# Side-chain replacements in a minibinder against D-galactonate dehydratase

The target is bacterial D-galactonate dehydratase.

Target sequence: MKITKLTTYRLAPRWMFLKVDTDEGISGWGEPVIEGRARSVEAAVHELSEYLIGQDPARINDIWQTLYRGGFYRGGPILMSAISGIDQALWDIKARRSACRSISCLAV

Starting binder sequence: HRSAAERAARRAAFRRVVRAAREENPSVSEDDVELLVDLFGDEVEDMSESEQRQGARQLIKLAADGALEFLRRVAQ

Predicted starting complex, target first:
């Protein structure tokens, strides 16, 4: 399973939502936290997405550390909000994969 | 000064905006429109008319892209 696309949905002024798509028809959703910085956090998500495309979404801790350590200025509210939303989406994918395996998903 | 009647009128006005946005995405049902209005209808009063239309388009896109289960959890 590999990440194929990140899509942001900005609802002015308060909300932004993130969809992380995979090549296996499973997607995960996250909510990057926004306190008046929606455009900045959105830009950060898409900048980080260059690394995420092609990654295995199950590698949650490795992805988190790579995103955190990859910035010149580690931390800060904008970067950490973007990372938090991505992390939430990866955990959502994991939960949906587990439900699919436990229920023995049929074709489609 | 917002009574139950004023909240209902505000919600009805936003519903019309969401329905207009839905016309370009017919996969989104009327039940989906009602859910979006229930979840976000109180948040739009502080928004400009332009922002409300943009928000409605994004809500319709979210619904069309399969976000409704997630949005129920977020709104809880």
């Amino acid at each position: 399973m590999k990440i194929t696309k990140l899509t942001t949905y900005r609802l002015a002024p308060r909300w932004m939502f993130l969809k992380v798509d995979t090549d296996e028809g499973i997607s995960g959703w996250g909510e990057p936290v926004i306190e008046g910085r929606a455009r900045s956090v959105e830009a950060a998500v898409h900048e980080l997405s260059e690394y995420l495309i092609g990654q295995d979404p199950a590698r949650i801790n490795d992805i988190w550390q790579t995103l955190y350590r990859g910035g010149f200025y580690r931390g800060g509210p904008i970067l950490m909000s973007a990372i938090s939303g991505i992390d939430q989406a990866l955990w959502d994918i994991k939960a949906r994969r587990s439900a699919c395996r436990s229920i023995s998903c049929l074709a489609v | 000064h917002r009574s139950a009647a004023e909240r209902a009128a505000r919600r009805a006005a936003f519903r019309r905006v969401v329905r207009a946005a839905r016309e370009e995405n017919p996969s989104v049902s009327e039940d989906d429109v009602e859910l979006l209005v229930d979840l976000f209808g109180d948040e739009v009063e502080d928004m400009s008319e332009s922002e409300q239309r943009q928000g409605a388009r994004q809500l319709i896109k979210l619904a069309a892209d399969g976000a409704l289960e997630f949005l129920r959890r977020v709104a809880q």

Every structure and outcome below comes from computation, not from measurement.

## 1. Q58F+K61E

Introducing Q58F+K61E into the binder sharply decreases its predicted affinity. In the template (the best design so far, here the starting binder), Q58 and K61 of helix 3 rest against target strand residues L11 and Y9, respectively. The variant has no reliable pose, so the effects of added bulk and reversed charge remain unresolved. The template stays.

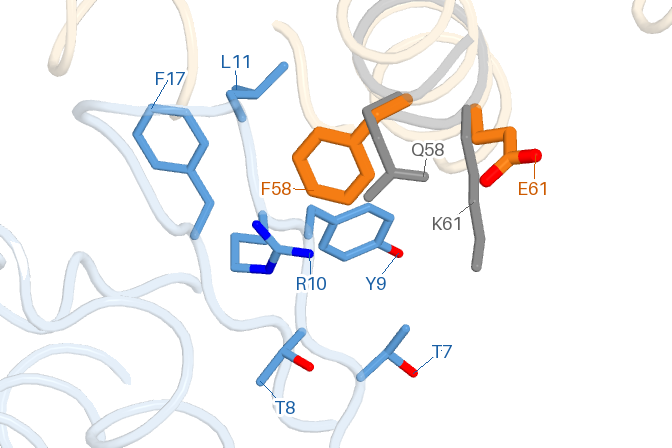
Q58F+K61E near target Y9 and L11, with the variant overlaid on the template's pose, old side chains gray, new ones orange and target residues blue. The close-ups each come from a single predicted structure, whose polar contacts are dashed; the description keeps to bonds found in a majority of the models.

## 2. V44T+G55S

Think of V44T+G55S as a predicted upgrade to binding. In helix 3, G55 only grazes target L11, whereas S55 hydrogen-bonds to the backbone of target loop residue A12. Position 44 in helix 2 makes no consistent contact as either residue. The new bond is a plausible cause, although neither replacement is tested alone. This design becomes the template.

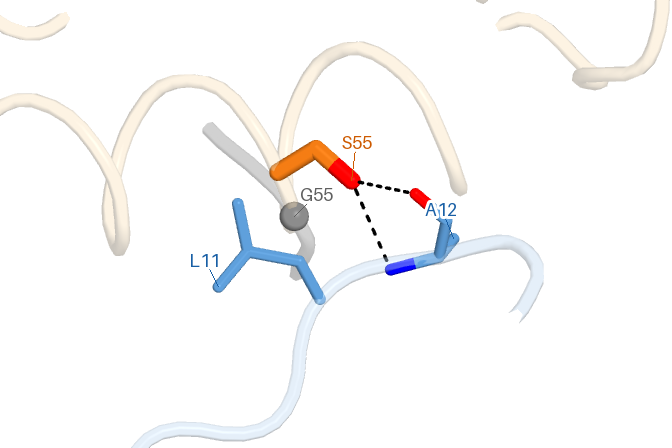
G55S beside target L11 and A12.

## 3. E51R+Q58R

Under E51R+Q58R, the modelled interface becomes weaker. In helix 3, E51 lies against target A12, which R51 hardly reaches. R58 keeps the contact Q58 makes with target L11 and adds a hydrogen bond to the target's R10 backbone. However, the binder's S55 loses its bond to A12, and V74 loses target F17. These losses may outweigh the gain, and the template stays.

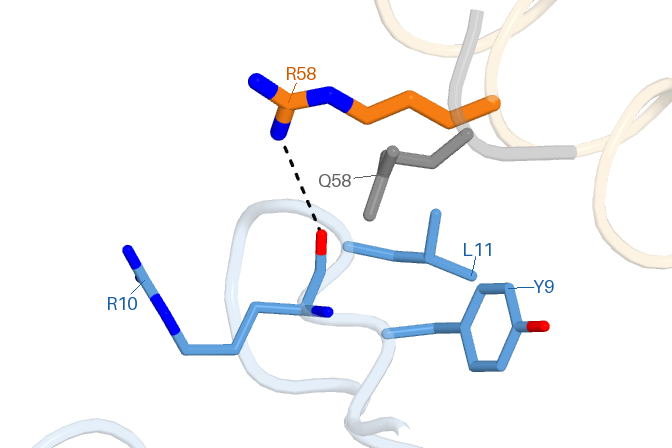
Q58R beside target Y9, R10 and L11.

## 4. E51A+L62Q+R73Q

Introducing E51A+L62Q+R73Q greatly lowers predicted affinity, and no dependable pose emerges. In the template, E51 contacts target A12, L62 of helix 3 covers target Y9, L11, F17 and W29, and R73 of helix 4 forms a salt bridge with target D92. A polar glutamine probably suits that hydrophobic patch poorly, but the other replacements may contribute. None is kept.

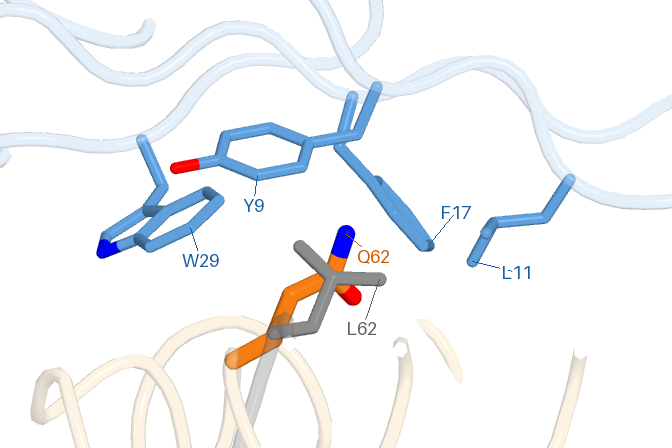
L62Q among target Y9, L11, F17 and W29.

## 5. D65V+R73W+A75F

D65V+R73W+A75F counts as an upgrade to predicted binding. In helix 4, A75 has no stable contact, whereas F75 reaches target L11, W15 and F17. V65, in helix 3, still touches target Y9 and W29 but lacks the hydrogen bonds of D65 to Y9 and K19. W73 merely brushes target Q88, giving up the D92 salt bridge but also removing a positive charge near target R96.

Elsewhere, the binder's F40 gains target L11, while M47 and K61 lose target A12 and Y9. Greater hydrophobic coverage may explain the improvement, though no single replacement can be credited. All three enter the template.

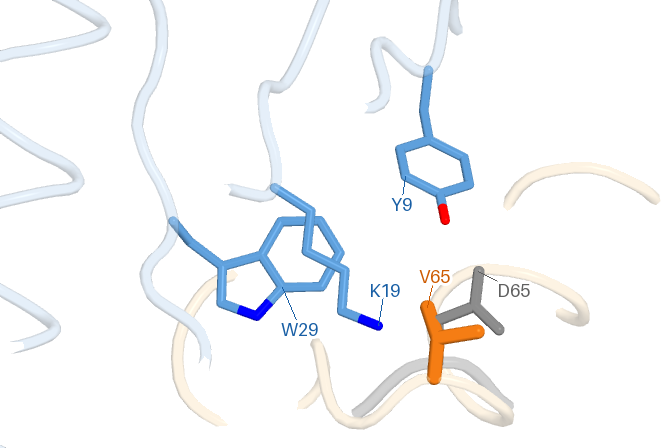
D65V beside target Y9, K19 and W29.

## 6. A67Y

Under A67Y, the interface is predicted to become much weaker. A67 in helix 4 sits against target W29, and with tyrosine there the binder cannot be placed with confidence. The site probably has too little room for a ring. Alanine stays.

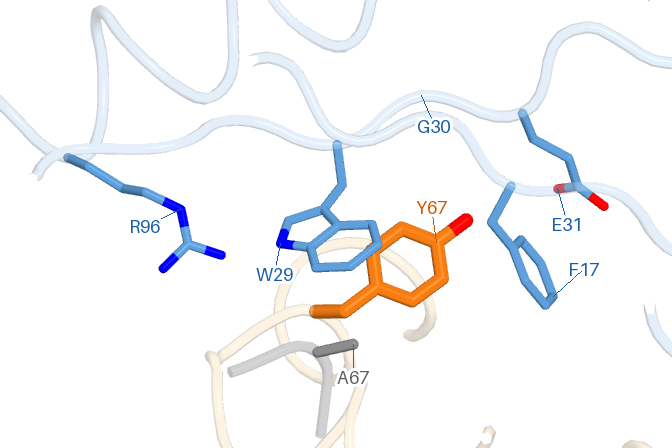
A67Y near target F17, W29 and R96.

## 7. E51V+L59F+F75L

Introducing E51V+L59F+F75L steeply reduces predicted affinity and leaves the pose uncertain. In the template, E51 meets target A12, L59 of helix 3 meets target L11, and F75 spans target L11, W15 and F17. Crowding at 59 or reduced coverage at 75 could be responsible, but this design cannot separate the replacements. The template stays.

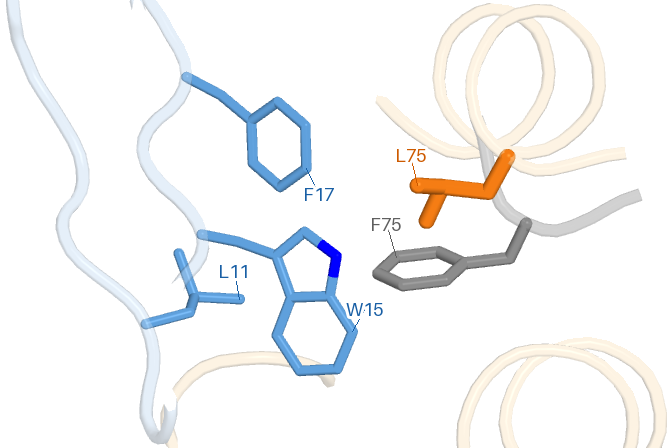
F75L beside target L11, W15 and F17.

## 8. F70Y

Think of F70Y as a major downgrade to modelled binding. F70 in helix 4 lies against target F17, W29 and G30, and Y70 retains only the first two. The binder's E69 loses its salt bridge to target R96, and S55 and F75 lose target L11, although M47 and V65 gain target A12 and K19. The added hydroxyl appears to fit poorly and shift the binder. Phenylalanine stays.

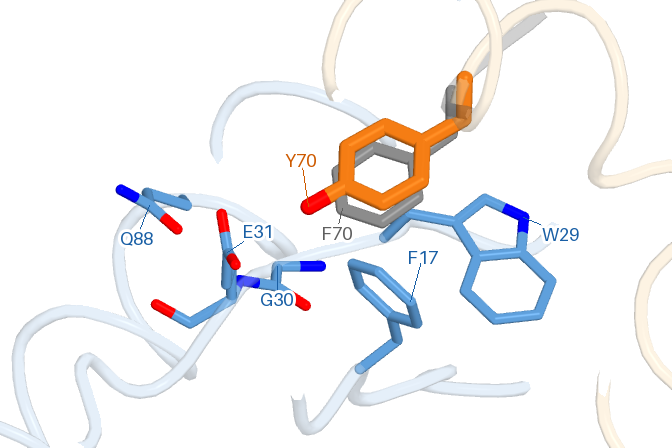
F70Y beside target F17, W29, G30 and E31.

## 9. F70R+W73R

Under F70R+W73R, the computed interface becomes weaker. R70 keeps target F17 and W29 but loses G30 and sits near the like-charged target R96. Both new arginines form salt bridges with target E31, where W73 has only a marginal contact with Q88.

Other contacts rearrange, with the binder's L62 gaining target L11 and S55 losing it. The salt bridges may partly offset the loss of the ring, since the drop is smaller than with F70Y. Neither replacement is kept.

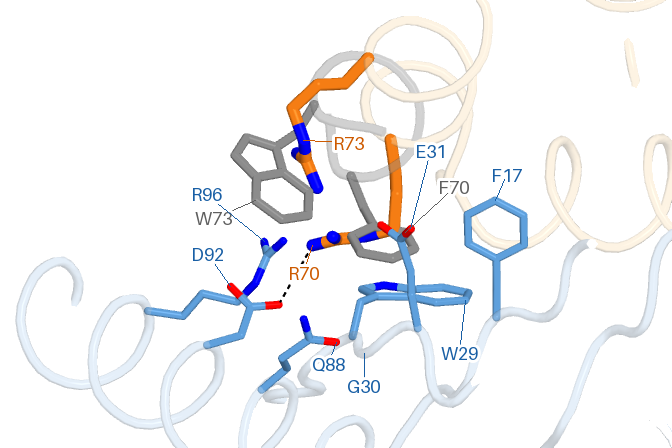
F70R+W73R near target F17, W29, E31 and R96.

## 10. F70Q

Introducing F70Q causes a large fall in predicted affinity, with no trustworthy pose. A flexible, polar amide presumably cannot reproduce the fit of a flat, nonpolar ring against target F17, W29 and G30. The template keeps F70.

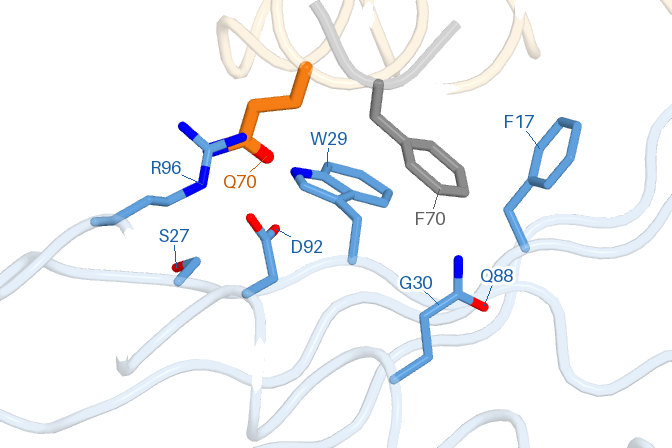
F70Q near target F17, W29 and G30, with the variant overlaid on the template's pose.

## 11. E69R+F70M

E69R+F70M amounts to a severe downgrade in predicted binding. E69 in helix 4 pairs with target R96, whereas R69 carries the same charge as that residue and finds no lasting partner. M70 keeps target F17 and W29 but, like Y70 and R70, misses G30. Either loss could matter, and the template stays.

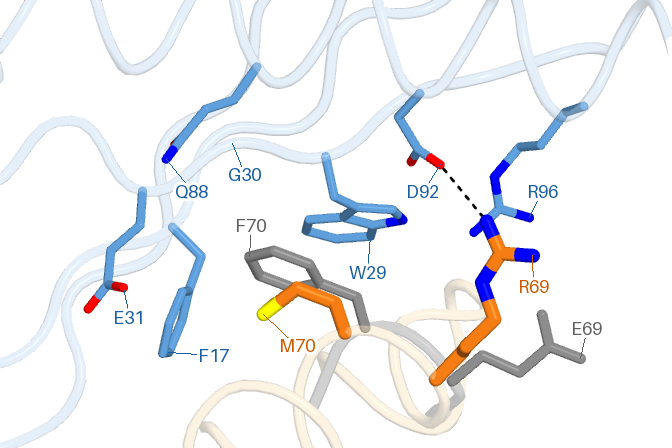
E69R+F70M near target F17, W29, G30 and R96.

## 12. L62Y+A67W+V74K

Under L62Y+A67W+V74K, the predicted interface becomes far weaker, and the pose is unresolved. In the template, L62 contacts target Y9, F17 and W29, A67 contacts W29, and V74 of helix 4 contacts F17. The replacements bring two large rings and a charge to this aromatic patch. Crowding at 67 would agree with design 6, though it is not isolated here. None is kept.

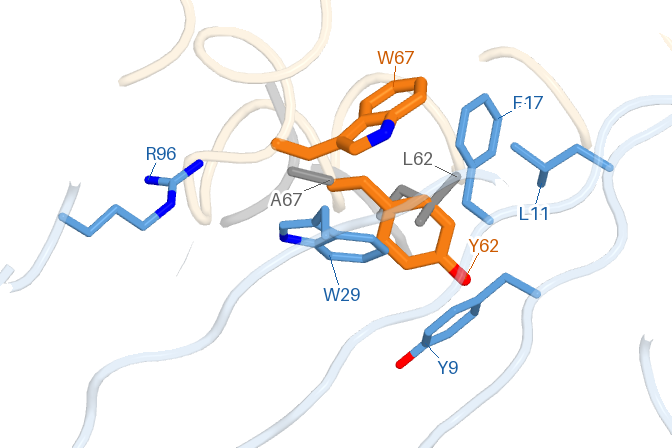
L62Y+A67W near target Y9, F17 and W29.

## 13. V65S

Introducing V65S leaves predicted affinity about unchanged. V65 rests against target Y9 and W29. S65 keeps W29, hydrogen-bonds to Y9 and makes a backbone hydrogen bond with target K19, while the binder's F75 loses target L11. Polar and nonpolar contacts seem roughly interchangeable at 65. The template retains valine.

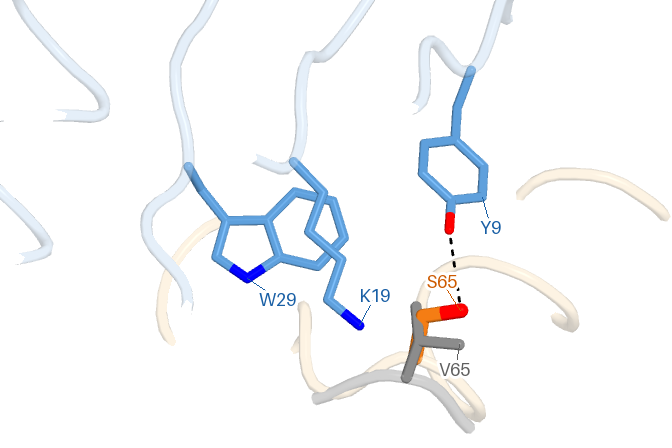
V65S beside target Y9, K19 and W29.

## 14. L62M

Think of L62M as an upgrade to computed binding. M62 touches the same target residues as L62, namely Y9, F17 and W29. Meanwhile, the binder's V65 gains target K19 and F75 loses target L11. These contacts do not clearly explain the gain, but flexible, unbranched methionine may settle better among the three rings. M62 enters the template.

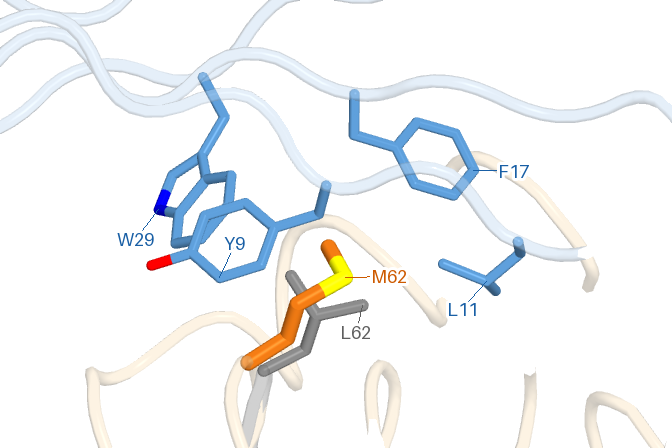
L62M among target Y9, L11, F17 and W29.

## 15. S55N

Under S55N, the modelled interface becomes weaker. Like S55, N55 touches target L11 and hydrogen-bonds to the A12 backbone, and it also lies against A12. However, the neighbouring binder residue Q54 loses its hydrogen bonds to the backbone of target R10 and A12, and M47 moves from target P13 to A12. The larger side chain probably disturbs this local network. Serine stays.

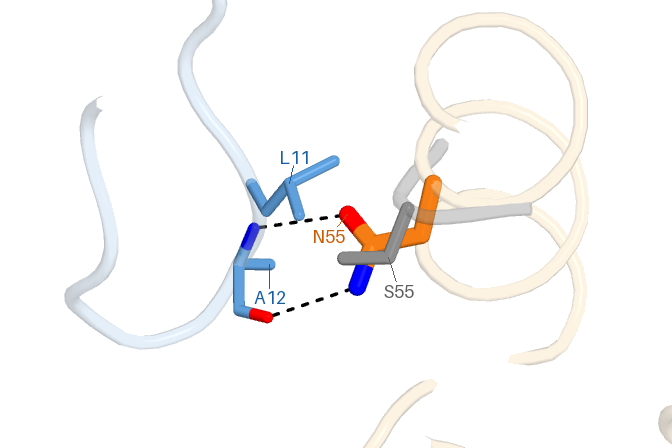
S55N beside target L11 and A12.

## 16. Q54M+Q58L+F70R

Introducing Q54M+Q58L+F70R strongly decreases predicted affinity, and no credible pose results. Methionine cannot make the side-chain hydrogen bonds that Q54 offers the target's R10 and A12 backbone. The design also alters Q58, which contacts target L11, and removes the F70 ring from target F17, W29 and G30. The individual effects are unknown, and the template stays.

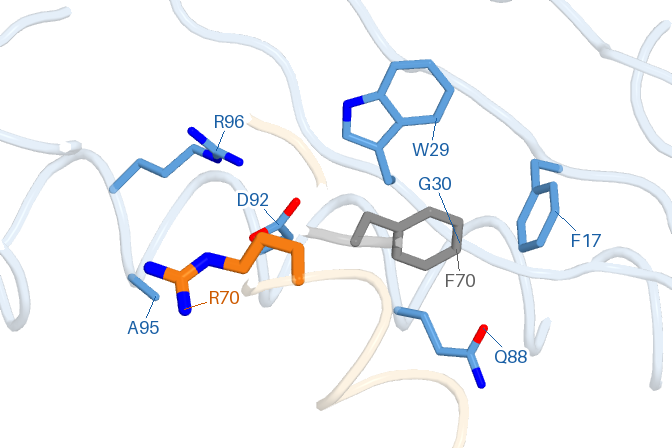
F70R near target F17, W29, G30 and R96.

## 17. A67I+L71I+F75Y

A67I+L71I+F75Y, all in helix 4, is a large downgrade to predicted binding. I67 adds target F17 to the W29 contact of A67, but I71 loses the hold L71 has on F17. Y75 trades the contacts of F75 with target W15 and F17 for a hydrogen bond to target E31.

Elsewhere, the binder's F40 shifts from target L11 to F17, and Q54 loses its bond to target R10. The pattern suggests disrupted hydrophobic packing, without singling out one replacement. None is kept.

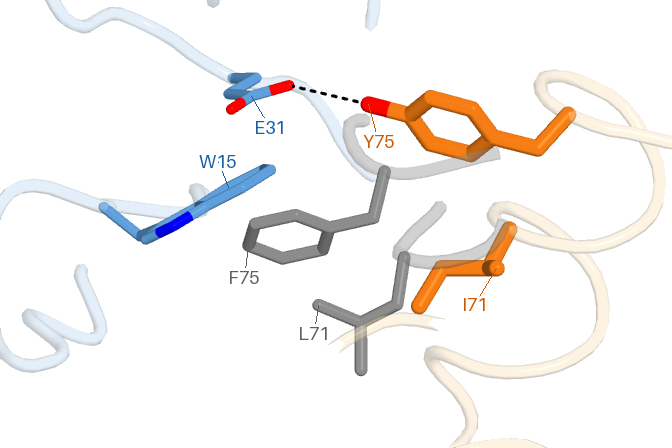
L71I+F75Y with target W15 and E31, with the template overlaid on the variant's pose.

## Final design

Design 14, carrying V44T+G55S+L62M+D65V+R73W+A75F, is the best overall. Its modelled interface is confident, and it is predicted to bind far better than the starting binder.

Final binder sequence: HRSAAERAARRAAFRRVVRAAREENPSVSEDDVELLVDLFGDETEDMSESEQRQSARQLIKMAAVGALEFLRWVFQ

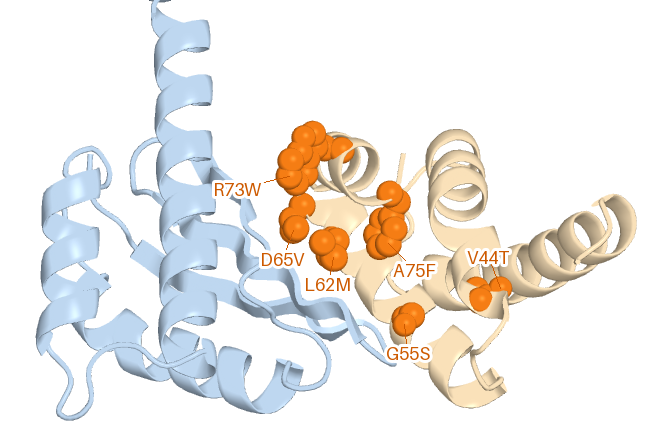
The final complex, with the target pale blue, the binder pale orange and side chains that differ from the start as orange spheres.

## What the predictions favor

The predictions favor close hydrophobic coverage of the target's strands at Y9, L11, W15, F17 and W29. On the binder, the clearest preferences are phenylalanine at 70, methionine over leucine at 62, and a small residue such as alanine at 67. F40, L59, L71, V74 and F75 complete this surface, although their individual contributions are untested.

Around this core, the favored design uses Q54 and a compact S55 to hydrogen-bond to the target's R10 and A12 backbone, and an acidic E69 to pair with target R96. Position 65 accepts valine or serine.

The predictions argue against bulk at 67, asparagine at 55 and any of the tested alternatives to F70, even tyrosine. They also disfavor combinations that gain a hydrogen bond or salt bridge at the cost of packing against the target's aromatic patch.